Side-chain substitutions in a minibinder against a Vibrio TusA family sulfurtransferase

The site on this Vibrio sulfurtransferase TusA family protein posed a problem of mixed chemistry. At one end, a helix and the N-terminal strand presented methionine, leucine and alanine, which offer little side-chain hydrogen bonding. At the other, an aspartate-rich stretch presented negative charges and backbone groups, which are costly to strip of water. A tyrosine and a glutamine lay between them. An 81-residue minibinder had to span all of this, mostly with its third helix.

Target sequence: MELNLQAYRCPSAMTQARLAITMAHSSNESLWLHSIEPMLEHHIKAYLASEYPNATLTVFMAKEITEAMQDEWLSDDSLFDEDDLDGATVQCLYCISCR

Starting binder: SKVARLARTVGTHQKMIDDFVASMTLQKAKTLVTEVDSTIKKAKKFVVPSSEKRALIKLIKMLKKQLEFGQNIKKILENMQ

A model of the two together, with the target as the first chain:
């Protein structure tokens, strides 16, 4: 399952990630998460260590957020707000394997 | 310490969020999506003074995030069924 969480910061990003991890574990599927939240990796690692210790988290891609990406994301037609980009410097793709 | 109290508060909030997510039903997610989507459609039709236009745009963006949140929860719960 692939879920785009780039418009969300914690705690909302982690709320969705936790539910998706539970679904992926019950379905024996891999989970792919897009995020710009710098704290999400830490929160996922802590959650997996507590609830799914055999699950793994891989940072599949990490790319610096450019001004062009920010300009696209801040258009009036998008759901991004300037506060969403505060402290966000890297766009990540995470893979969580619950096997 | 202040740091220790903050850490406990974060943990308490996280447990409340986890309990909410675990109890959230597919029907509640569908209702949330419908209600938020209806609210966005109404808000796009608002005629407001020029001094309030930026605030209205921000509120519509917040509603769009709430809508996508509900849609994500609905998608996840449908896959668990």
């Amino acid at each position: 399952m692939e879920l785009n969480l780039q418009a969300y910061r914690c705690p909302s990003a982690m709320t969705q990630a936790r539910l998706a991890i539970t679904m992926a574990h019950s379905s024996n599927e891999s989970l792919w998460l897009h995020s710009i939240e710098p704290m999400l990796e830490h929160h996922i690692k802590a959650y997996l260590a507590s609830e799914y210790p055999n699950a793994t988290l891989t940072v599949f891609m990490a790319k610096e957020i450019t001004e062009a990406m920010q300009d696209e994301w801040l258009s009036d037609d998008s759901l991004f707000d300037e506060d969403d980009l505060d402290g966000a410097t890297v766009q990540c793709l995470y893979c969580i394997s619950c096997r | 310490s202040k740091v220790a109290r903050l850490a406990r508060t974060v943990g308490t909030h996280q447990k409340m969020i986890d309990d909410f997510v675990a109890s959230m039903t597919l029907q509640k997610a569908k209702t949330l999506v419908t209600e938020v989507d209806s609210t966005i459609k109404k808000a796009k039709k608002f005629v407001v003074p020029s001094s309030e236009k930026r605030a209205l745009i921000k509120l519509i963006k917040m509603l769009k995030k709430q809508l996508e949140f509900g849609q994500n929860i609905k998608k996840i719960l449908e896959n668990m069924q």

All structures and outcomes here were computed rather than measured, with each effect judged by comparing predicted interfaces. Each mutant was set against the parent, meaning the best design up to that point. Residues belong to the binder unless identified as the target's.

Mutant 1. Basically, E68Q with I76F left predicted binding where it was. In helix 3, E68 had rested against target Y8, whereas Q68 lay against target L79. I76 had sat among target M1, L19, A20 and M23, and F76 exchanged L19 for L3 within that nonpolar patch. The patch seemed able to accommodate a ring, although the two substitutions could have offset each other. Neither was kept.

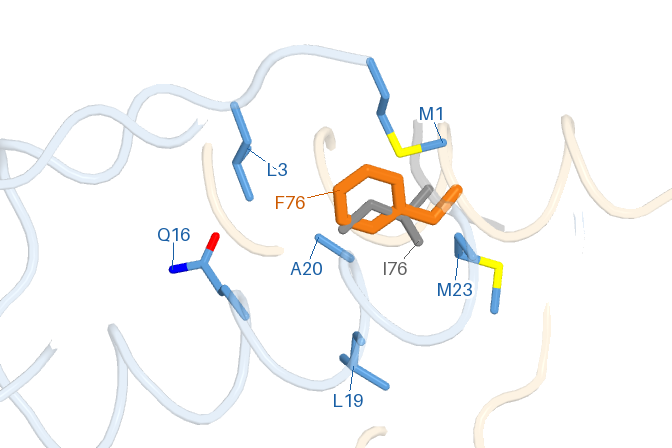
I76F among target M1, L3, L19, A20 and M23, with the old side chain in gray, the new one in orange and target residues in blue. Each close-up shows one of several predicted models, with close polar atoms joined by dashes; some don't hold up in repeat predictions, and the text doesn't count them.

Mutant 2. In the presence of K61Y, modelled binding appeared diminished. From helix 3, K61 had hydrogen-bonded to the backbone of target S75 and F80 while lying along target D76, S78 and L79. The tyrosine could not be placed reliably. A flexible, positive side chain plausibly suited this acidic loop better than a neutral ring.

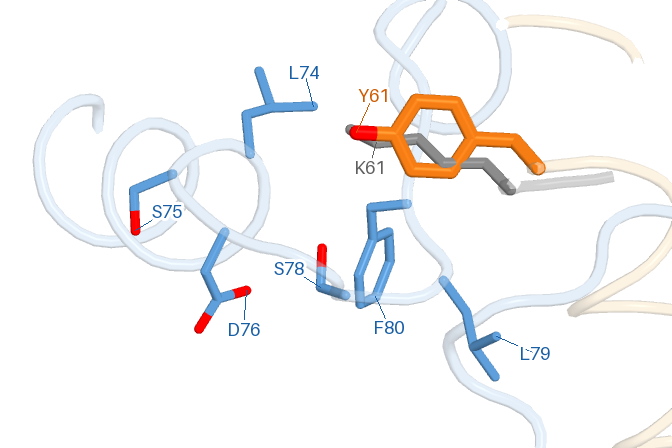
K61Y beside target residues L74 through F80.

Mutant 3. F69H: a worse binder in the prediction. Midway along the binding helix, F69 had touched target Y8, T15 and Q16, with a backbone hydrogen bond to that tyrosine. No dependable geometry emerged for histidine, but its smaller, more polar ring may have covered this surface less well.

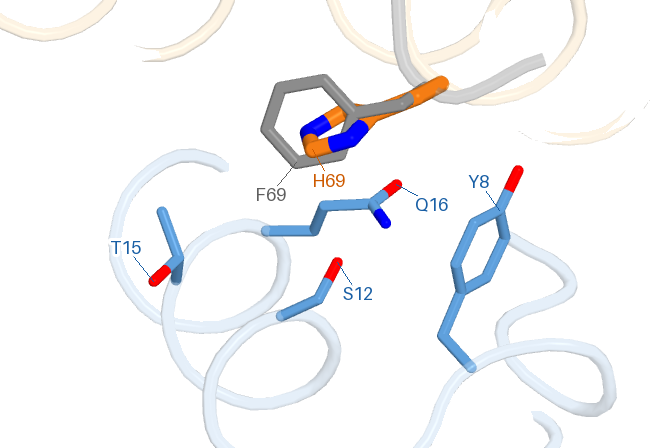
F69H with target Y8, S12, T15 and Q16.

Mutant 4. According to the prediction, the I76A mutant bound the target less well than the parent. Its placement was uncertain, but a lone methyl group probably could not fill the space that isoleucine had occupied among target M1, L19, A20 and M23.

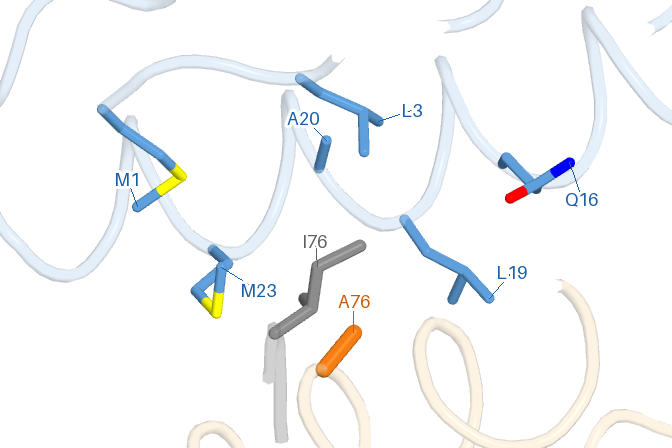
I76A facing target M1, L19, A20 and M23.

Mutant 5. If V21I were made, binding would be expected to stay about the same. This helix 1 position touched target T15 with either side chain, so the extra carbon found no new partner. Elsewhere, R54 gained a salt bridge to target D76 and N79 lost contact with target M23. The parent was retained.

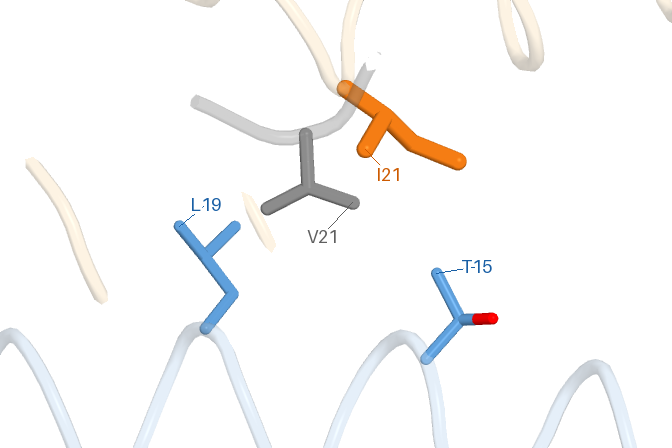
V21I next to target T15 and L19.

Mutant 6. E68W with I76S pushed predicted binding downward. A bulky indole replaced the glutamate beside target Y8, and a small polar side chain replaced the isoleucine in the nonpolar patch. Neither could be located with confidence. The I76A result made serine a reasonable suspect, but the pairing left the effect of tryptophan unknown.

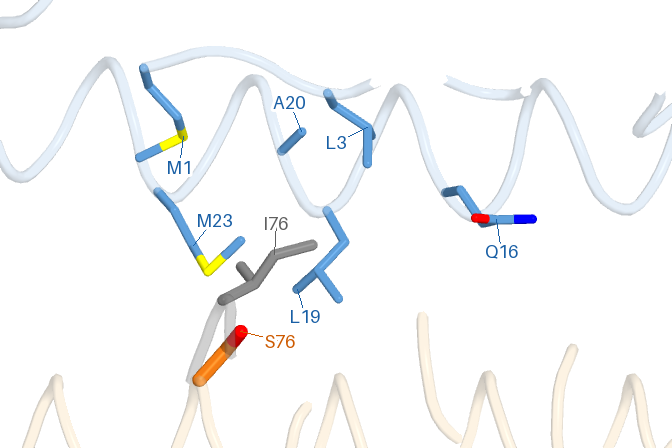
I76S with target M1, L19, A20 and M23.

Mutant 7. With K61H and K75D present, computed binding appeared weaker. Both helix 3 lysines had donated hydrogen bonds to the backbone, K61 at target S75 and F80, and K75 at target E2. The new arrangement was unresolved. Histidine has less reach than lysine and aspartate cannot normally donate such a bond, so either substitution might have contributed.

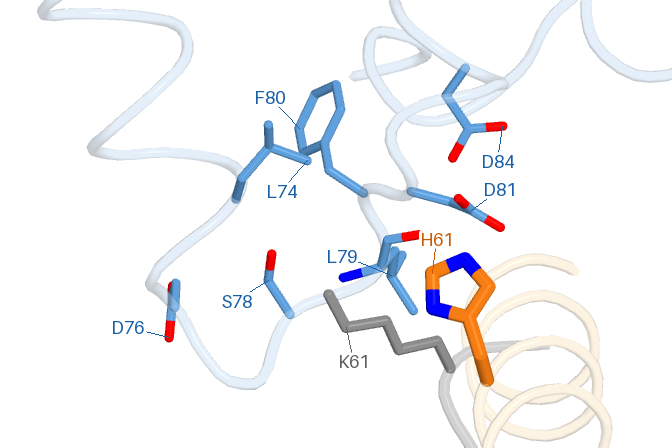
K61H near target D76, S78, L79, F80 and D81.

Mutant 8. K65V: a poorer predicted binder. In helix 3, K65 had formed a salt bridge with target D84, leaned on target L79 and made a backbone hydrogen bond with target Y8. Valine had no trustworthy placement, but it cannot form a salt bridge and is less favorable in helices, either of which could explain the decline.

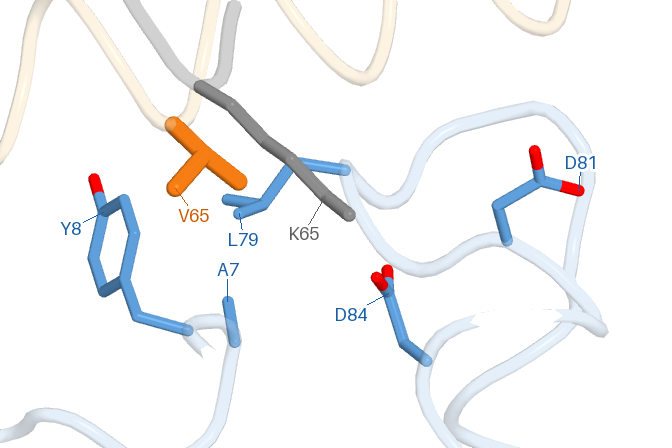
K65V laid onto the earlier design's pose, with target A7, Y8, L79, D81 and D84.

Mutant 9. The prediction had the mutant carrying M24P and E68L binding better than the parent. Position 24, in a loop, made no consistent target contact as methionine or proline, and L68 lay against target Y8 as glutamate had. F20 gained a contact with target L19 while I73 lost its own. Proline may have stiffened the loop, or removing a negative charge may have helped near an acidic target, but neither substitution was tested alone. Both were carried into the new parent.

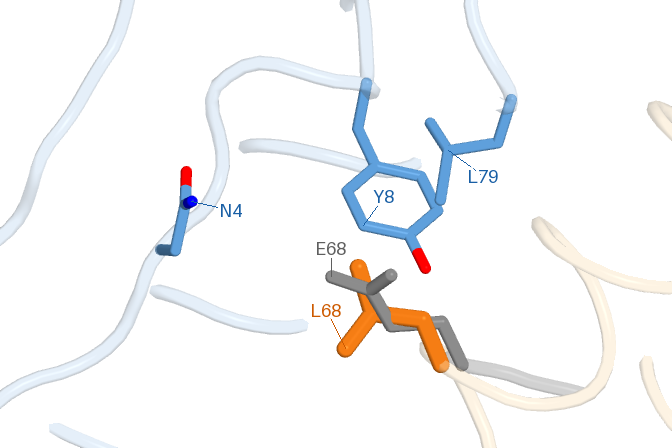
E68L beside target N4, Y8 and L79.

Mutant 10. If I57K were made, binding would be expected to suffer. In helix 3, I57 had rested on target D76, and lysine turned that contact into a salt bridge. However, K61 lost its packing against target D76, S78 and L79. The new charge pair apparently did not repay the disturbance one helical turn away.

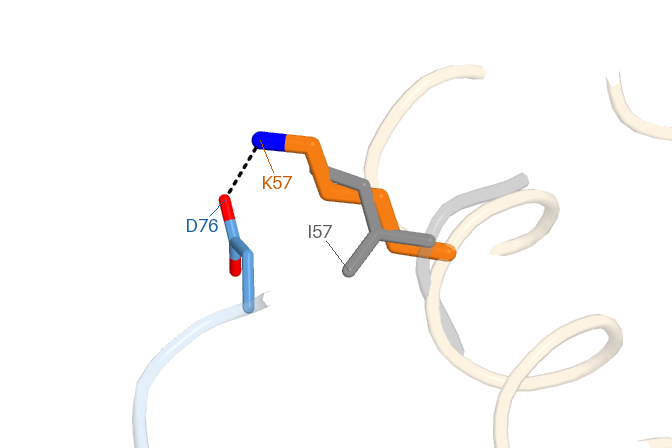
I57K with target D76.

Mutant 11. Basically, N72M drove modelled binding down. N72, in helix 3, had touched target L3 and hydrogen-bonded to target Q16, and methionine kept only the first contact. K65 and F69 gained contacts, but I57 and K61 both let go of target D76. The cost could have come from the missing hydrogen bond or from this wider shift.

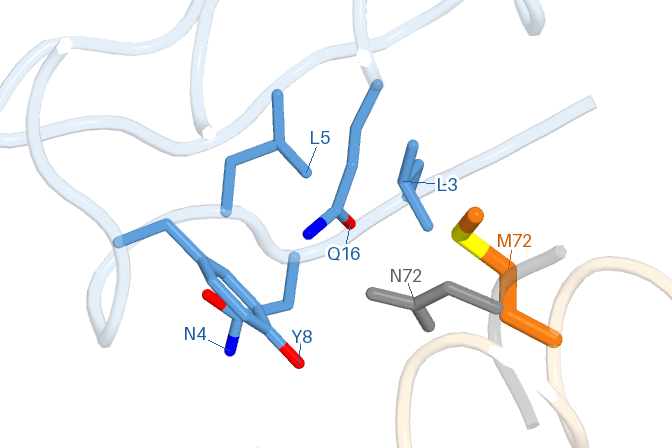
N72M among target L3, N4, L5, Y8 and Q16.

Mutant 12. In the presence of K61N and K64I, predicted binding appeared reduced. N61 bonded to the backbone of target S78, replacing lysine's more extensive hold on the loop. One turn along, K64 had bonded to the backbone of target D77 and touched target L79, whereas I64 only touched target S78. Losing two positive charges beside an acidic loop was a likely cause, though their shares could not be separated.

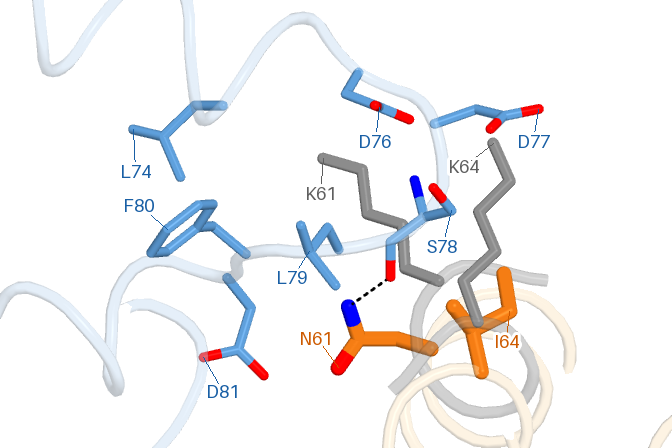
K61N and K64I along target D76, D77, S78, L79 and F80.

Mutant 13. M80Y: a better binder, as computed. Near the end of helix 3, methionine had reached only target M23. Tyrosine kept that contact and spread across target M1, A24, S27 and E29. Meanwhile, I73 regained target L19 and N79 lost target M23. A broad ring with a polar tip plausibly suited the border between nonpolar and polar surface. M80Y joined the parent.

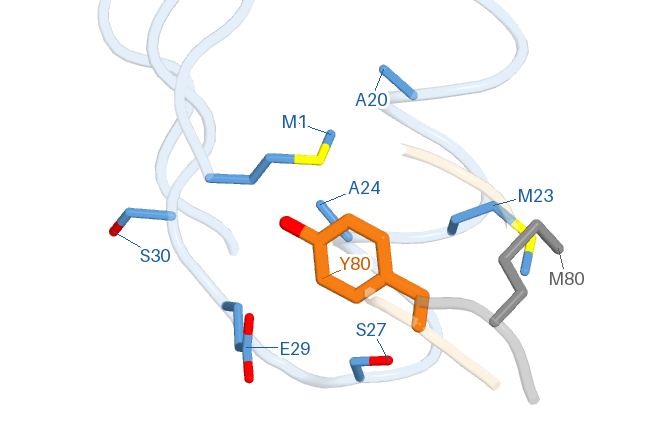
M80Y with target M1, M23, A24, S27 and E29.

Mutant 14. According to the prediction, the I57Y mutant bound more weakly than the parent. Unlike isoleucine, tyrosine did not settle against target D76, and K61 lost both its contact with that aspartate and its bond to the backbone of target S75. As with I57K, changing position 57 seemed to unsettle K61.

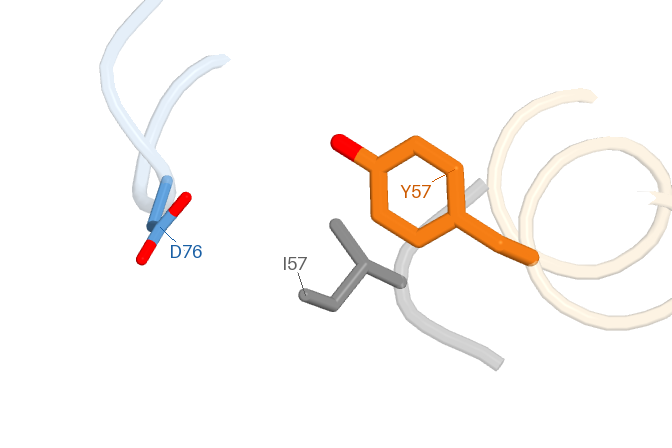
I57Y and target D76.

Mutant 15. If K75H and I76G were made, the expectation was that binding would be compromised. H75 gave up lysine's contact with target M1 and its bond to the backbone of target E2. G76 only grazed target M1 and M23, where isoleucine had also reached target L3, L19 and A20. Gains elsewhere, including a salt bridge from K58 to target D83, did not compensate. The result fitted a need for bulk at 76, without isolating it.

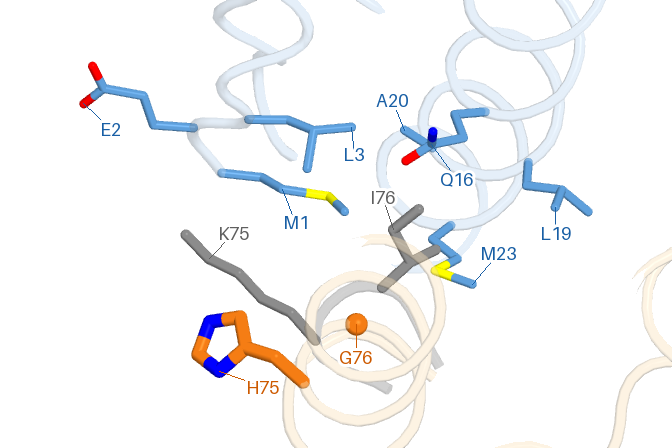
I76G and K75H near target M1, E2, L3, L19, A20 and M23.

Mutant 16. K61T pushed computed binding downward. Threonine just brushed target S78 and L79, and the bonds to the backbone of target S75 and F80 disappeared. K64 traded its bond to the backbone of target D77 for a salt bridge with that residue. Like the other replacements at 61, threonine lacked lysine's combination of reach and charge, which probably mattered here.

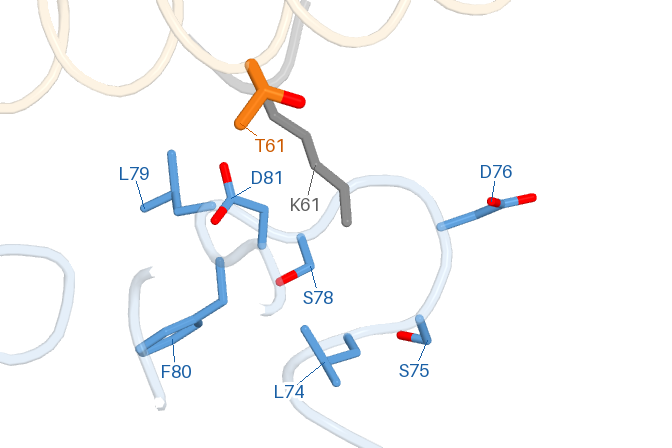
K61T beside target residues L74 through D81.

Mutant 17. In the presence of L68Q, predicted binding appeared essentially unaffected. Glutamine kept leucine's contact with target Y8 and added target L79, while P24 replaced F20 against target L19. This suggested that the gain in mutant 9 had not required a strictly nonpolar residue at 68. The parent kept leucine.

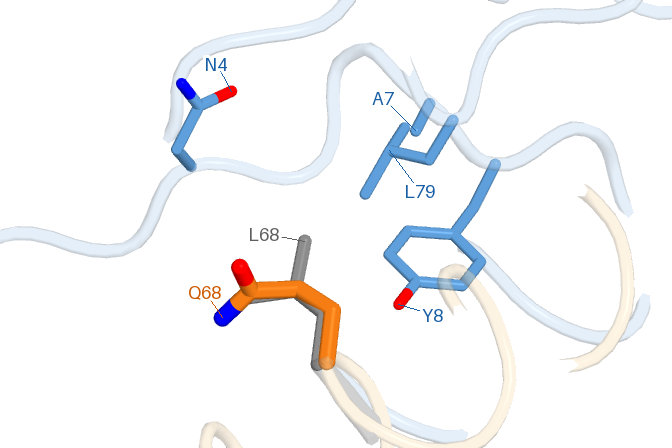
L68Q with target N4, A7, Y8 and L79.

Mutant 18. I73F: a far better predicted binder. In the parent, this helix 3 isoleucine had touched only target L19, whereas phenylalanine lay across target Q16, L19, A20 and M23. P24 also reached target M23, and Y80 bonded to the backbone of target M1. Fuller coverage of the target helix probably outweighed the losses, which included the hydrogen bonds from N72 to target Q16 and from K75 to target E2. I73F was kept.

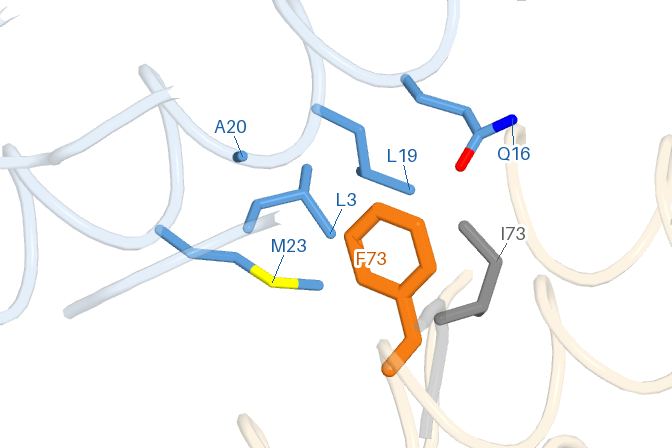
I73F among target L3, Q16, L19, A20 and M23.

The best design overall was mutant 18, carrying M24P, E68L, I73F and M80Y. It ranked far above the start, and its interface was predicted with confidence.

Final binder: SKVARLARTVGTHQKMIDDFVASPTLQKAKTLVTEVDSTIKKAKKFVVPSSEKRALIKLIKMLKKQLLFGQNFKKILENYQ

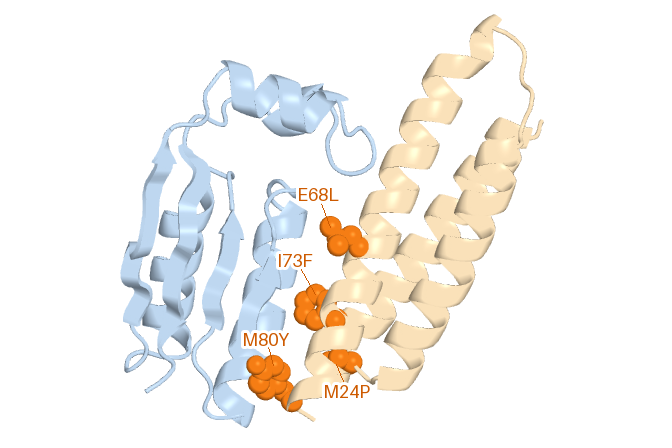
The final complex, with the target in pale blue, the binder in pale orange and the side chains that differ from the start as orange spheres.

On the target's helix and N-terminal strand, the predictions favored broad aromatic side chains: phenylalanine at 69 and especially 73, and tyrosine at 80. Position 76 appeared to need a large nonpolar residue, and asparagine was preferred to methionine at 72. At the acidic end, they favored lysine at 61 for the target's loop backbone and at 65 for target D84, with isoleucine at 57. Position 68 accepted leucine or glutamine, and position 21 valine or isoleucine, while proline at 24 was favored only as part of a pair. The predictions argued against shrinking 76, replacing the lysines facing the acidic stretch, or adding a salt bridge at the expense of a neighbor's contacts.